# Designing a minibinder against 3-oxoacyl-[acyl-carrier protein] reductase

Target, a 3-oxoacyl-[acyl-carrier protein] reductase from Bacteroidota: MLTQKLLKNKKITTGGSIVFTCSISGTHIGVYGNVLYSTSKGAINAFVKNAALDLSQKRIRVNEVCPGMIDTRILDGSSITPDFLTAEMARYPFKRFGKPEEVAYGIIYLLSDASSFVTGTGIVIDGGFTLQ

Starting binder, 90 residues: GKKLRVLTMSSEDIDELIDELDEYYEEAEEELEEDGLDEEDAEEFAEFAEEIKRVLKEAPGIEYSDEEALEYFKEFIRKLPKSYFEEIKQ

Co-folded model of the target and the binder:
Amino acid sequence: MLTQKLLKNKKITTGGSIVFTCSISGTHIGVYGNVLYSTSKGAINAFVKNAALDLSQKRIRVNEVCPGMIDTRILDGSSITPDFLTAEMARYPFKRFGKPEEVAYGIIYLLSDASSFVTGTGIVIDGGFTLQ
Amino acid sequence: GKKLRVLTMSSEDIDELIDELDEYYEEAEEELEEDGLDEEDAEEFAEFAEEIKRVLKEAPGIEYSDEEALEYFKEFIRKLPKSYFEEIKQ
């Protein structure tokens, strides 16, 4: 109830906000997301922290979203999943990849005033894959 | 308040920014060398500049809420290596 009241009674305003995405898989879903994720994540994470501190003087926030594999085939209406994708999906706790909107909601949150005190950090959106 | 906008830098926008950074970073290194930047620090400057460009190229998703925020971000990146090395020297 509090959340509904906050959304109804307060305009969500656009503050200055920038969001980096470390790993987004298209239809070619990153084959080994953990490997790709680890090779570039540290540099992007450090960059995000430095930018967030500097741009805070302008009240601009800087954050990142770190998705697991995303199944963009849902956008194309495909009903057939190749065996290799089924095997990769089985490695996820939810037995599927993420949906494009599941990443988009994180980006929207970080771009909106709902996250006005969030800067220099990131949201992992991987269905718990990296917790295994 | 303003409406929420979700704006995205295209790969062309990122490539164009990287090309601009090449010029800014070359000038900045020359200025620092005239001010006494030694060879070891010049190598570190070059490595830092390459890392910034690599981050931009390897992070294919950059979203932002408004054009003013993006312009301040670009200004930050353009000045980052020189500002960093000027702070170290002080």
């Amino acid at each position: 109830m509090l959340t509904q009241k906050l959304l109804k009674n307060k305009k969500i305003t656009t503050g200055g906000s920038i969001v980096f995405t470390c790993s987004i898989s298209g239809t070619h879903i990153g084959v080994y997301g953990n490997v790709l994720y680890s090779t570039s994540k540290g540099a992007i994470n450090a960059f995000v922290k430095n930018a967030a501190l500097d741009l805070s003087q302008k009240r601009i926030r800087v954050n990142e979203v770190c998705p697991g594999m995303i199944d963009t085939r849902i956008l194309d209406g495909s009903s057939i999943t190749p065996d290799f994708l089924t095997a990769e999906m089985a490695r996820y706790p939810f037995k599927r990849f993420g949906k494009p909107e599941e990443v988009a909601y994180g980006i929207i949150y970080l771009l909106s005033d709902a996250s006005s005190f969030v800067t220099g950090t990131g949201i992992v959106i991987d269905g718990g894959f990296t917790l295994q | 308040g303003k409406k929420l906008r979700v704006l995205t830098m295209s790969s062309e926008d990122i490539d164009e920014l990287i090309d601009e950074l090449d010029e800014y970073y070359e000038e900045a290194e020359e200025e620092l060398e005239e001010d006494g930047l030694d060879e070891e620090d010049a190598e570190e400057f070059a490595e830092f500049a390459e890392e910034i460009k690599r981050v931009l190229k390897e992070a294919p998703g950059i979203e932002y809420s408004d054009e003013e925020a993006l312009e301040y971000f670009k200004e930050f990146i353009r000045k980052l290596p020189k500002s960093y090395f000027e702070e170290i020297k002080q």

The site combined a target strand, Ser17 to Cys22, with helical surfaces bearing Ala43, Ile44, Phe47, Leu55, Ile107 and Leu111. Binder residues 61 to 65 paired with that strand through backbone hydrogen bonds, while the binder's second and third helices lay against the largely hydrophobic surface nearby.

All structures and binding outcomes here came from a structure prediction model, not from experiment. Each step made replacements in the working design, the best binder up to that point, and was compared with it.

## 1. Position 4

Changing leucine 4 to methionine was predicted to impair binding severely, and the starting design stayed. From a binder loop, Leu4 had rested on target Leu111 and Ser112; the variant could not be placed reliably. Branched leucine may fit better than flexible methionine, though these contacts hardly explain so large an effect.

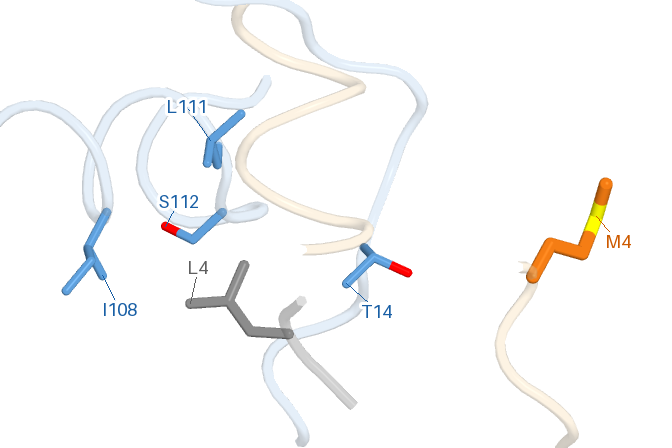
Leucine 4 to methionine, overlaid on the earlier pose near target Leu111 and Ser112, with the old side chain gray, the new one orange and target residues blue. Throughout, dashed lines are the polar contacts of just the one model drawn; the text follows the consensus of the predictions, so the two can differ.

## 2. Position 59

With alanine 59 to phenylalanine, predicted affinity increased. The small loop alanine had only grazed target Phe20 and Thr21, whereas the ring packed against target Phe20, Ile44 and Phe47. Filling this hydrophobic patch probably outweighed the loss of binder Gly61's backbone hydrogen bond to target Thr21. The replacement was kept.

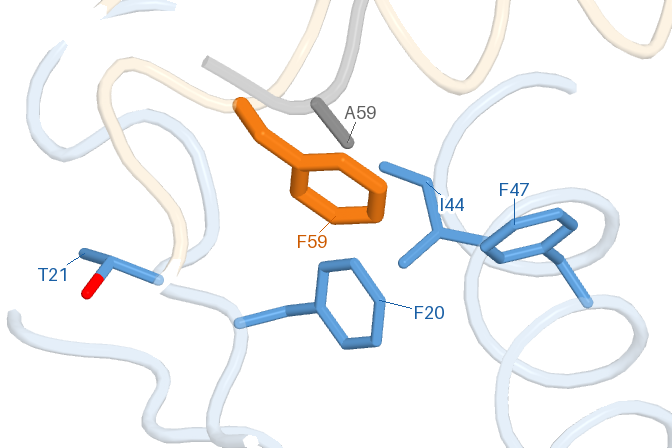
Alanine 59 to phenylalanine, with target Phe20, Thr21, Ile44 and Phe47.

## 3. Positions 55, 58 and 62

Valine 55 to proline, glutamate 58 to phenylalanine and isoleucine 62 to serine were together expected to reduce affinity greatly, and were discarded. Val55 had covered target Ala43, Ile44 and Phe47, Glu58 had touched target Ile44, and Ile62 target Phe20. No dependable complex emerged. Proline may have disturbed the second helix, and serine offers little hydrophobic surface.

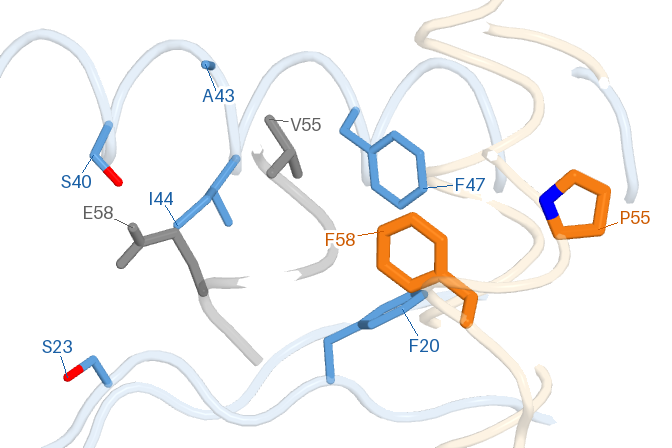
Valine 55 to proline and glutamate 58 to phenylalanine, overlaid on the earlier pose near target Ala43, Ile44 and Phe47.

## 4. Positions 61 and 73

The variant with glycine 61 to asparagine and phenylalanine 73 to leucine was predicted to bind more tightly, and became the working design. Asn61 restored the loop's backbone hydrogen bond to target Thr21 and also bonded to it through its side chain. In the third helix, Leu73 still met target Ile18 and Phe20 but exchanged target Phe47 for Leu55. Either replacement could account for the gain.

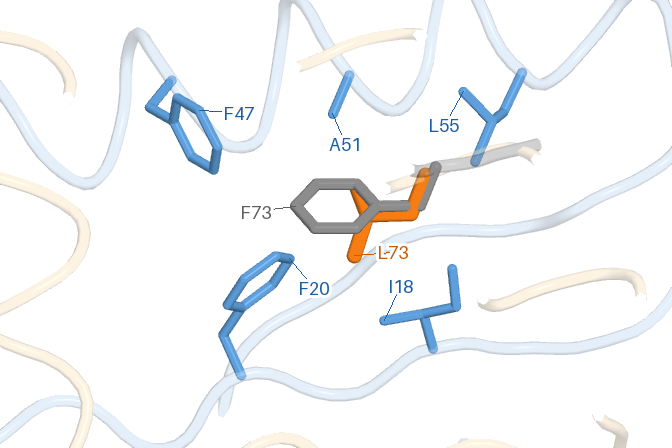
Phenylalanine 73 to leucine, with target Ile18, Phe20, Phe47 and Leu55.

## 5. Positions 58, 60 and 65

After glutamate 58 to glycine, proline 60 to glutamate and serine 65 to tyrosine, predicted affinity decreased, so none was kept. Gly58 and Glu60 gained backbone hydrogen bonds to target Ser23 and Thr21, respectively. Tyr65 leaned on target Ile12 and Gly16 but lost serine's hydrogen bonds to target Ser17, perhaps loosening that end of the strand pairing.

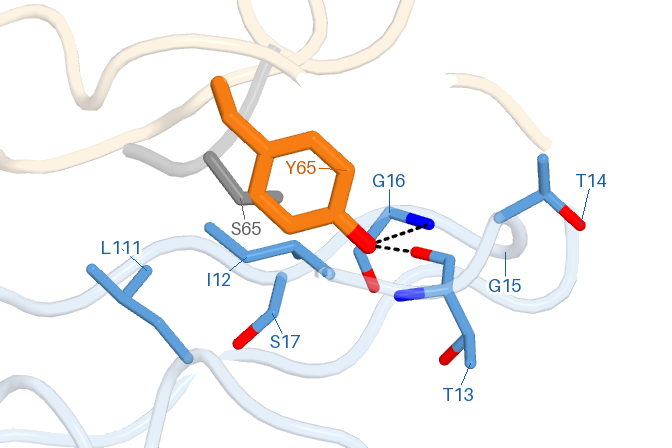
Serine 65 to tyrosine, with target Ile12, Gly16 and Ser17.

## 6. Positions 61 and 77

Asparagine 61 to methionine with isoleucine 77 to valine was predicted to impair binding greatly, and the pair was dropped. The binder's placement became uncertain. Methionine cannot reproduce asparagine's side-chain hydrogen bond to target Thr21, and the shorter valine may have fallen short of target Phe47, which Ile77 had reached.

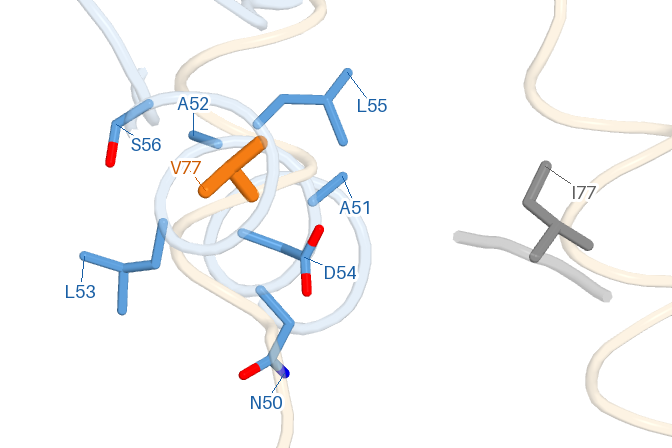
Isoleucine 77 to valine, overlaid on the earlier pose with target Ala51, Asp54 and Leu55.

## 7. Positions 69 and 73

With alanine 69 to tyrosine and leucine 73 to methionine, predicted affinity decreased sharply, and the working design stood. Ala69 had nestled against target Ile18 and Ile60, and Leu73 against target Ile18, Phe20 and Leu55. No convincing bound arrangement remained, possibly because tyrosine was too bulky where the third helix approached the target.

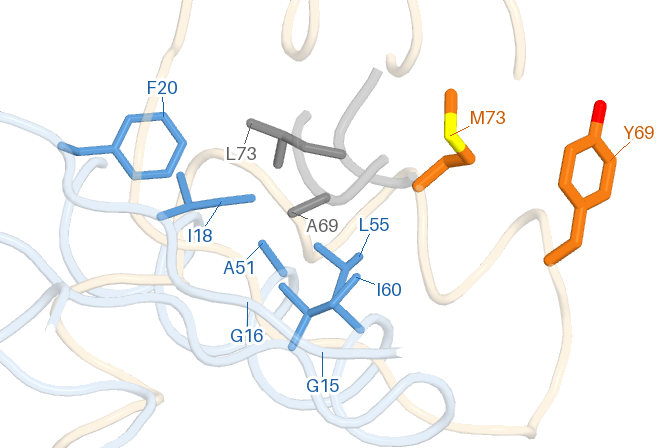
Alanine 69 to tyrosine and leucine 73 to methionine, overlaid on the earlier pose near target Ile18, Phe20 and Ile60.

## 8. Positions 63 and 68

Glutamate 63 to valine and glutamate 68 to tyrosine left predicted affinity essentially unchanged, and were not adopted. Val63 preserved the backbone hydrogen bond to target Val19 and the contact with target Ile107, adding target Leu111. Neither residue at binder position 68 engaged the target steadily. Preserved backbone pairing may explain the tolerance.

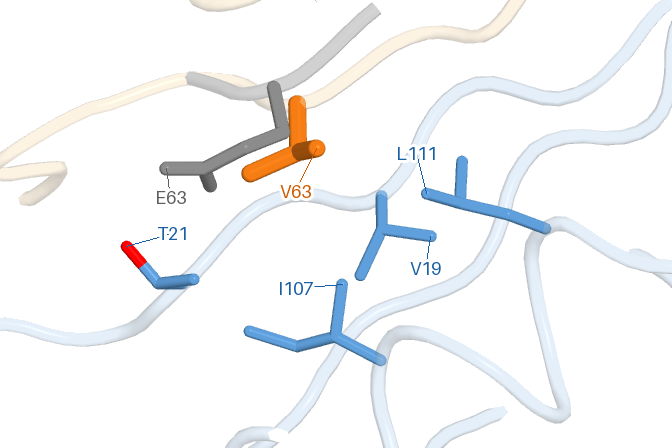
Glutamate 63 to valine, with target Val19, Ile107 and Leu111.

## 9. Positions 59, 73 and 77

A binder carrying phenylalanine 59 to isoleucine, leucine 73 to histidine and isoleucine 77 to phenylalanine was predicted to bind far more weakly, and was set aside. It had no trustworthy placement. Possible causes include losing the ring between target Phe20, Ile44 and Phe47, burying polar histidine beside target Ile18, and crowding target Phe47 from position 77.

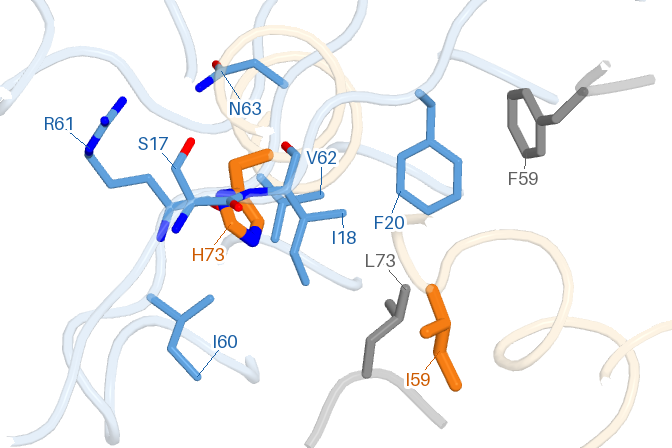
Phenylalanine 59 to isoleucine and leucine 73 to histidine, overlaid on the earlier pose near target Ile18 and Phe20.

## 10. Positions 55, 58 and 63

Valine 55 to isoleucine, glutamate 58 to serine and glutamate 63 to threonine were expected to enhance affinity, and all were carried forward. Ile55 held target Ala43 and Phe47 but no longer Ile44, and Ser58 only brushed target Tyr37 and Ile44. Thr63 retained glutamate's contacts with target Val19 and Ile107. The contacts do not explain the gain, though threonine's preference for strands or less charge beside hydrophobic surfaces might.

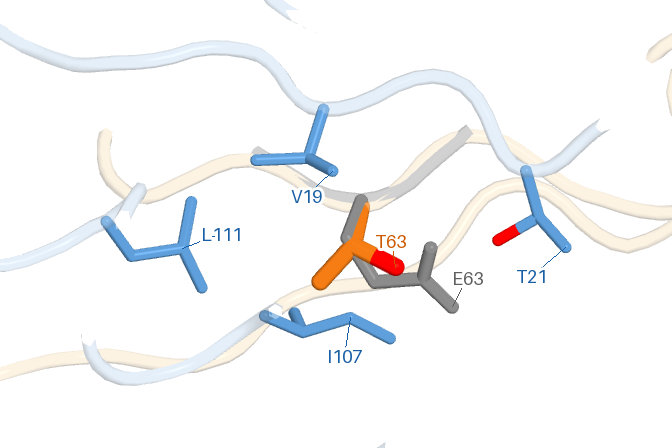
Glutamate 63 to threonine, with target Val19 and Ile107.

## 11. Positions 59, 65 and 73

Combining phenylalanine 59 to arginine, serine 65 to arginine and leucine 73 to phenylalanine was predicted to impair binding severely, and the set was rejected. Arg59 lost the ring's hydrophobic contacts. Arg65 formed a salt bridge with target Asp113 but approached the like-charged target Arg61, while Phe73 added target Phe47 and Ala51. The new contacts apparently could not offset the vacated patch or the repulsion.

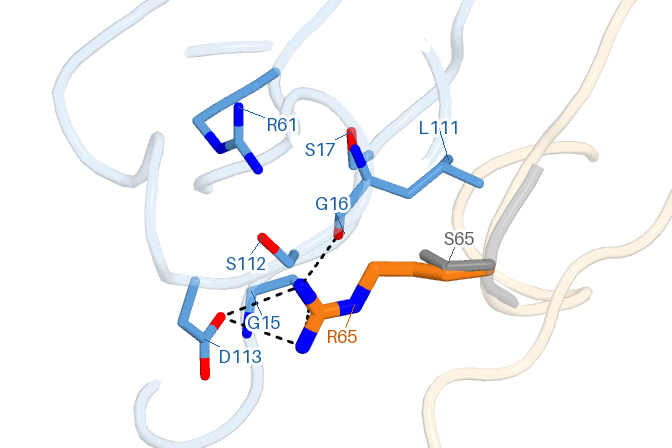
Serine 65 to arginine, with target Ser17, Arg61 and Asp113.

## 12. Positions 55, 64 and 70

Following isoleucine 55 to glutamine, tyrosine 64 to glutamate and leucine 70 to alanine, predicted affinity decreased steeply, and none was retained. Ile55 had covered target Ala43 and Phe47, and Tyr64 target Ile18, which Leu70 scarcely reached. The complex could not be modelled with confidence, perhaps because polar side chains now faced these nonpolar surfaces.

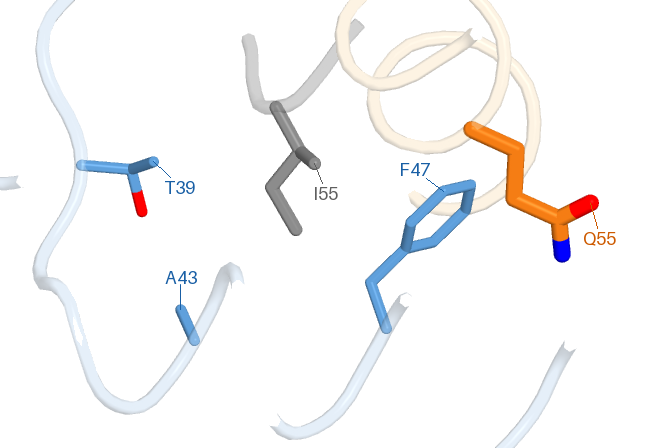
Isoleucine 55 to glutamine, overlaid on the earlier pose near target Thr39, Ala43 and Phe47.

## 13. Positions 65 and 68

With serine 65 to asparagine and glutamate 68 to lysine, the binder was predicted to bind about as tightly as before, so the working design stayed. Asn65 kept the hydrogen bonds to target Ser17 and also bonded to the backbone of target Leu111. Lys68 gave up glutamate's contact with target Thr14. These differences were seemingly minor, or cancelled out.

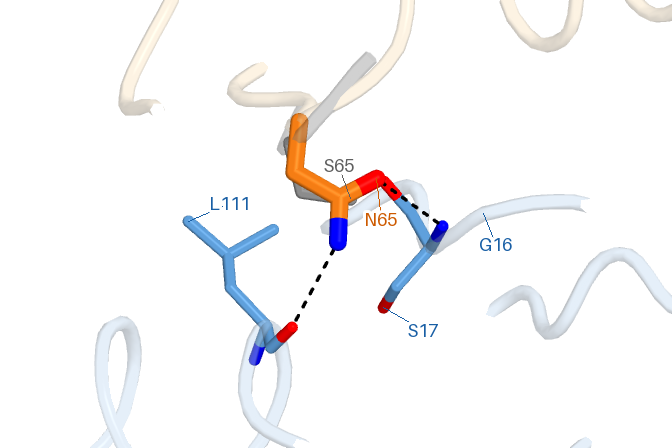
Serine 65 to asparagine, with target Gly16, Ser17 and Leu111.

## 14. Positions 64 and 65

Tyrosine 64 to serine with serine 65 to asparagine made little difference to predicted affinity, and neither was kept. Ser64 still touched target Ile18 and hydrogen-bonded to the backbone of target Ser17, while Asn65 behaved as in step 13. A ring at binder position 64 therefore seemed dispensable.

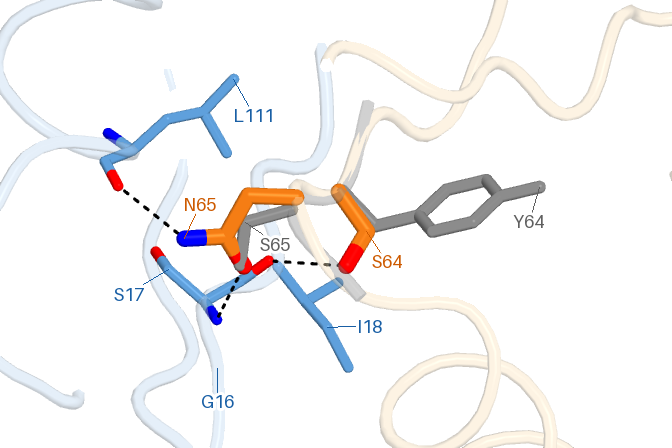
Serine 65 to asparagine and tyrosine 64 to serine, with target Ser17, Ile18 and Leu111.

## 15. Positions 61, 68 and 73

Asparagine 61 to phenylalanine, glutamate 68 to arginine and leucine 73 to glutamate were expected to reduce affinity greatly, and were discarded. No reliable binding geometry was found. Phenylalanine lacks the amide that had bonded to target Thr21, and a charge among target Ile18, Phe20 and Leu55 would probably be costly to bury.

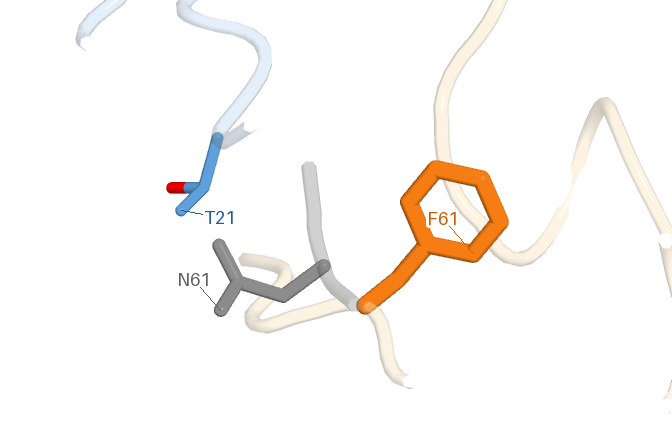
Asparagine 61 to phenylalanine, overlaid on the earlier pose beside target Thr21.

## 16. Positions 55, 69 and 72

The variant with isoleucine 55 to tyrosine, alanine 69 to valine and tyrosine 72 to aspartate was predicted to bind more weakly, and was dropped. Asp72 formed a salt bridge with target Lys58, and Val69 added target Gly16. However, the binder shifted: Tyr55 lost target Ala43, and Phe59 left target Ile44 and Phe47. Extra bulk at position 55 or 69 may have caused the movement.

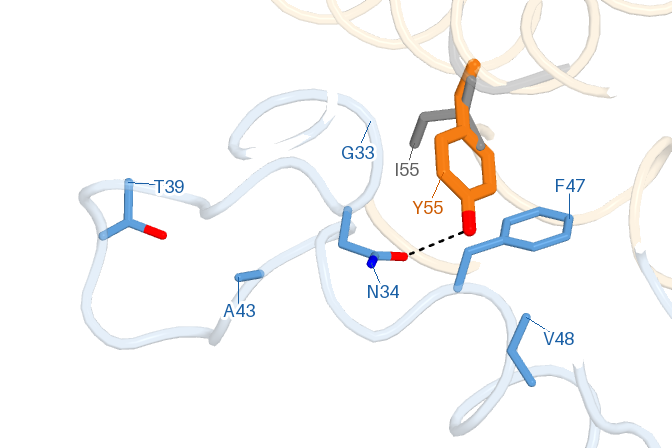
Isoleucine 55 to tyrosine, with target Ala43 and Phe47.

## 17. Positions 59, 61 and 72

Phenylalanine 59 to glutamine, asparagine 61 to glutamine and tyrosine 72 to alanine were predicted to impair binding heavily, and were not adopted. The binder had no well-defined position. Removing the rings that had met target Phe20 and Phe47 (from position 59) and target Thr14, Lys58 and Ile60 (from position 72) probably cost packing, and the longer amide at 61 may have missed target Thr21.

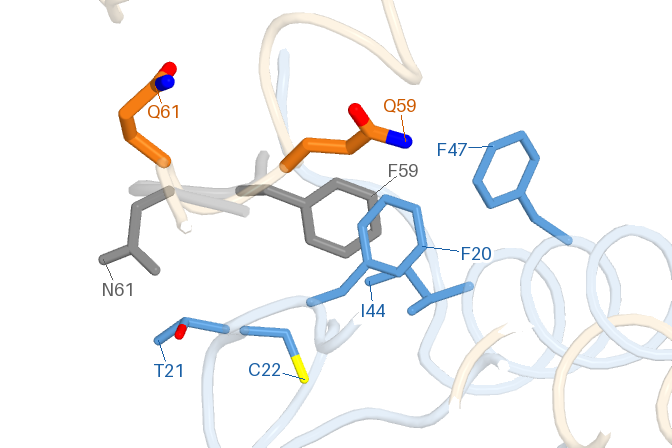
Phenylalanine 59 to glutamine and asparagine 61 to glutamine, overlaid on the earlier pose near target Phe20, Thr21 and Phe47.

## The final design and the target's preferences

The best design came from step 10 and was predicted to bind far more tightly than the start. It carried Ile55, Ser58, Phe59, Asn61, Thr63 and Leu73.

Final binder: GKKLRVLTMSSEDIDELIDELDEYYEEAEEELEEDGLDEEDAEEFAEFAEEIKRILKSFPNITYSDEEALEYLKEFIRKLPKSYFEEIKQ

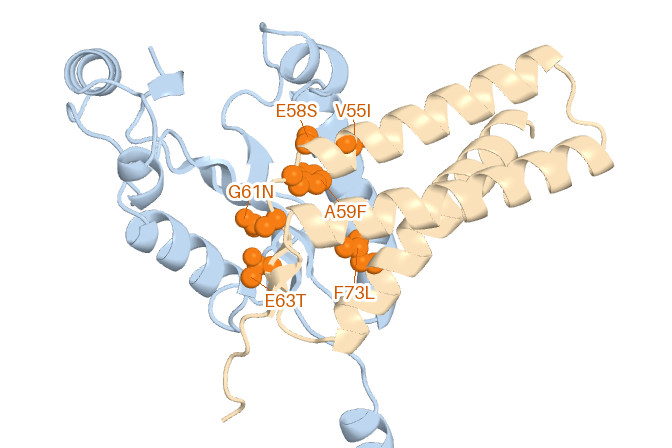
The final complex, with the target pale blue, the binder pale orange and side chains that differ from the start as orange spheres.

The predictions favor backbone pairing with target Thr21, Val19 and Ser17 through binder positions 61, 63 and 65. Asparagine suited 61, threonine, valine and glutamate all preserved the pairing at 63, and serine or asparagine served at 65.

Beside that strand, they favor well-fitted hydrophobic side chains. Phenylalanine at binder position 59, against target Phe20, Cys22, Ile44 and Phe47, was the only gain isolated by a single replacement. The best design also placed medium aliphatic residues at 55, 62, 73 and 77, alanine at 69, rings at 72 and 76, and leucine at 4, where methionine alone sharply reduced predicted affinity.

The predictions argue against polar or charged residues at binder positions 55, 59 and 73, proline or tyrosine at 55, bulk at 69, and large nonpolar residues at 61. These warnings come from combined replacements, so each remains an inference.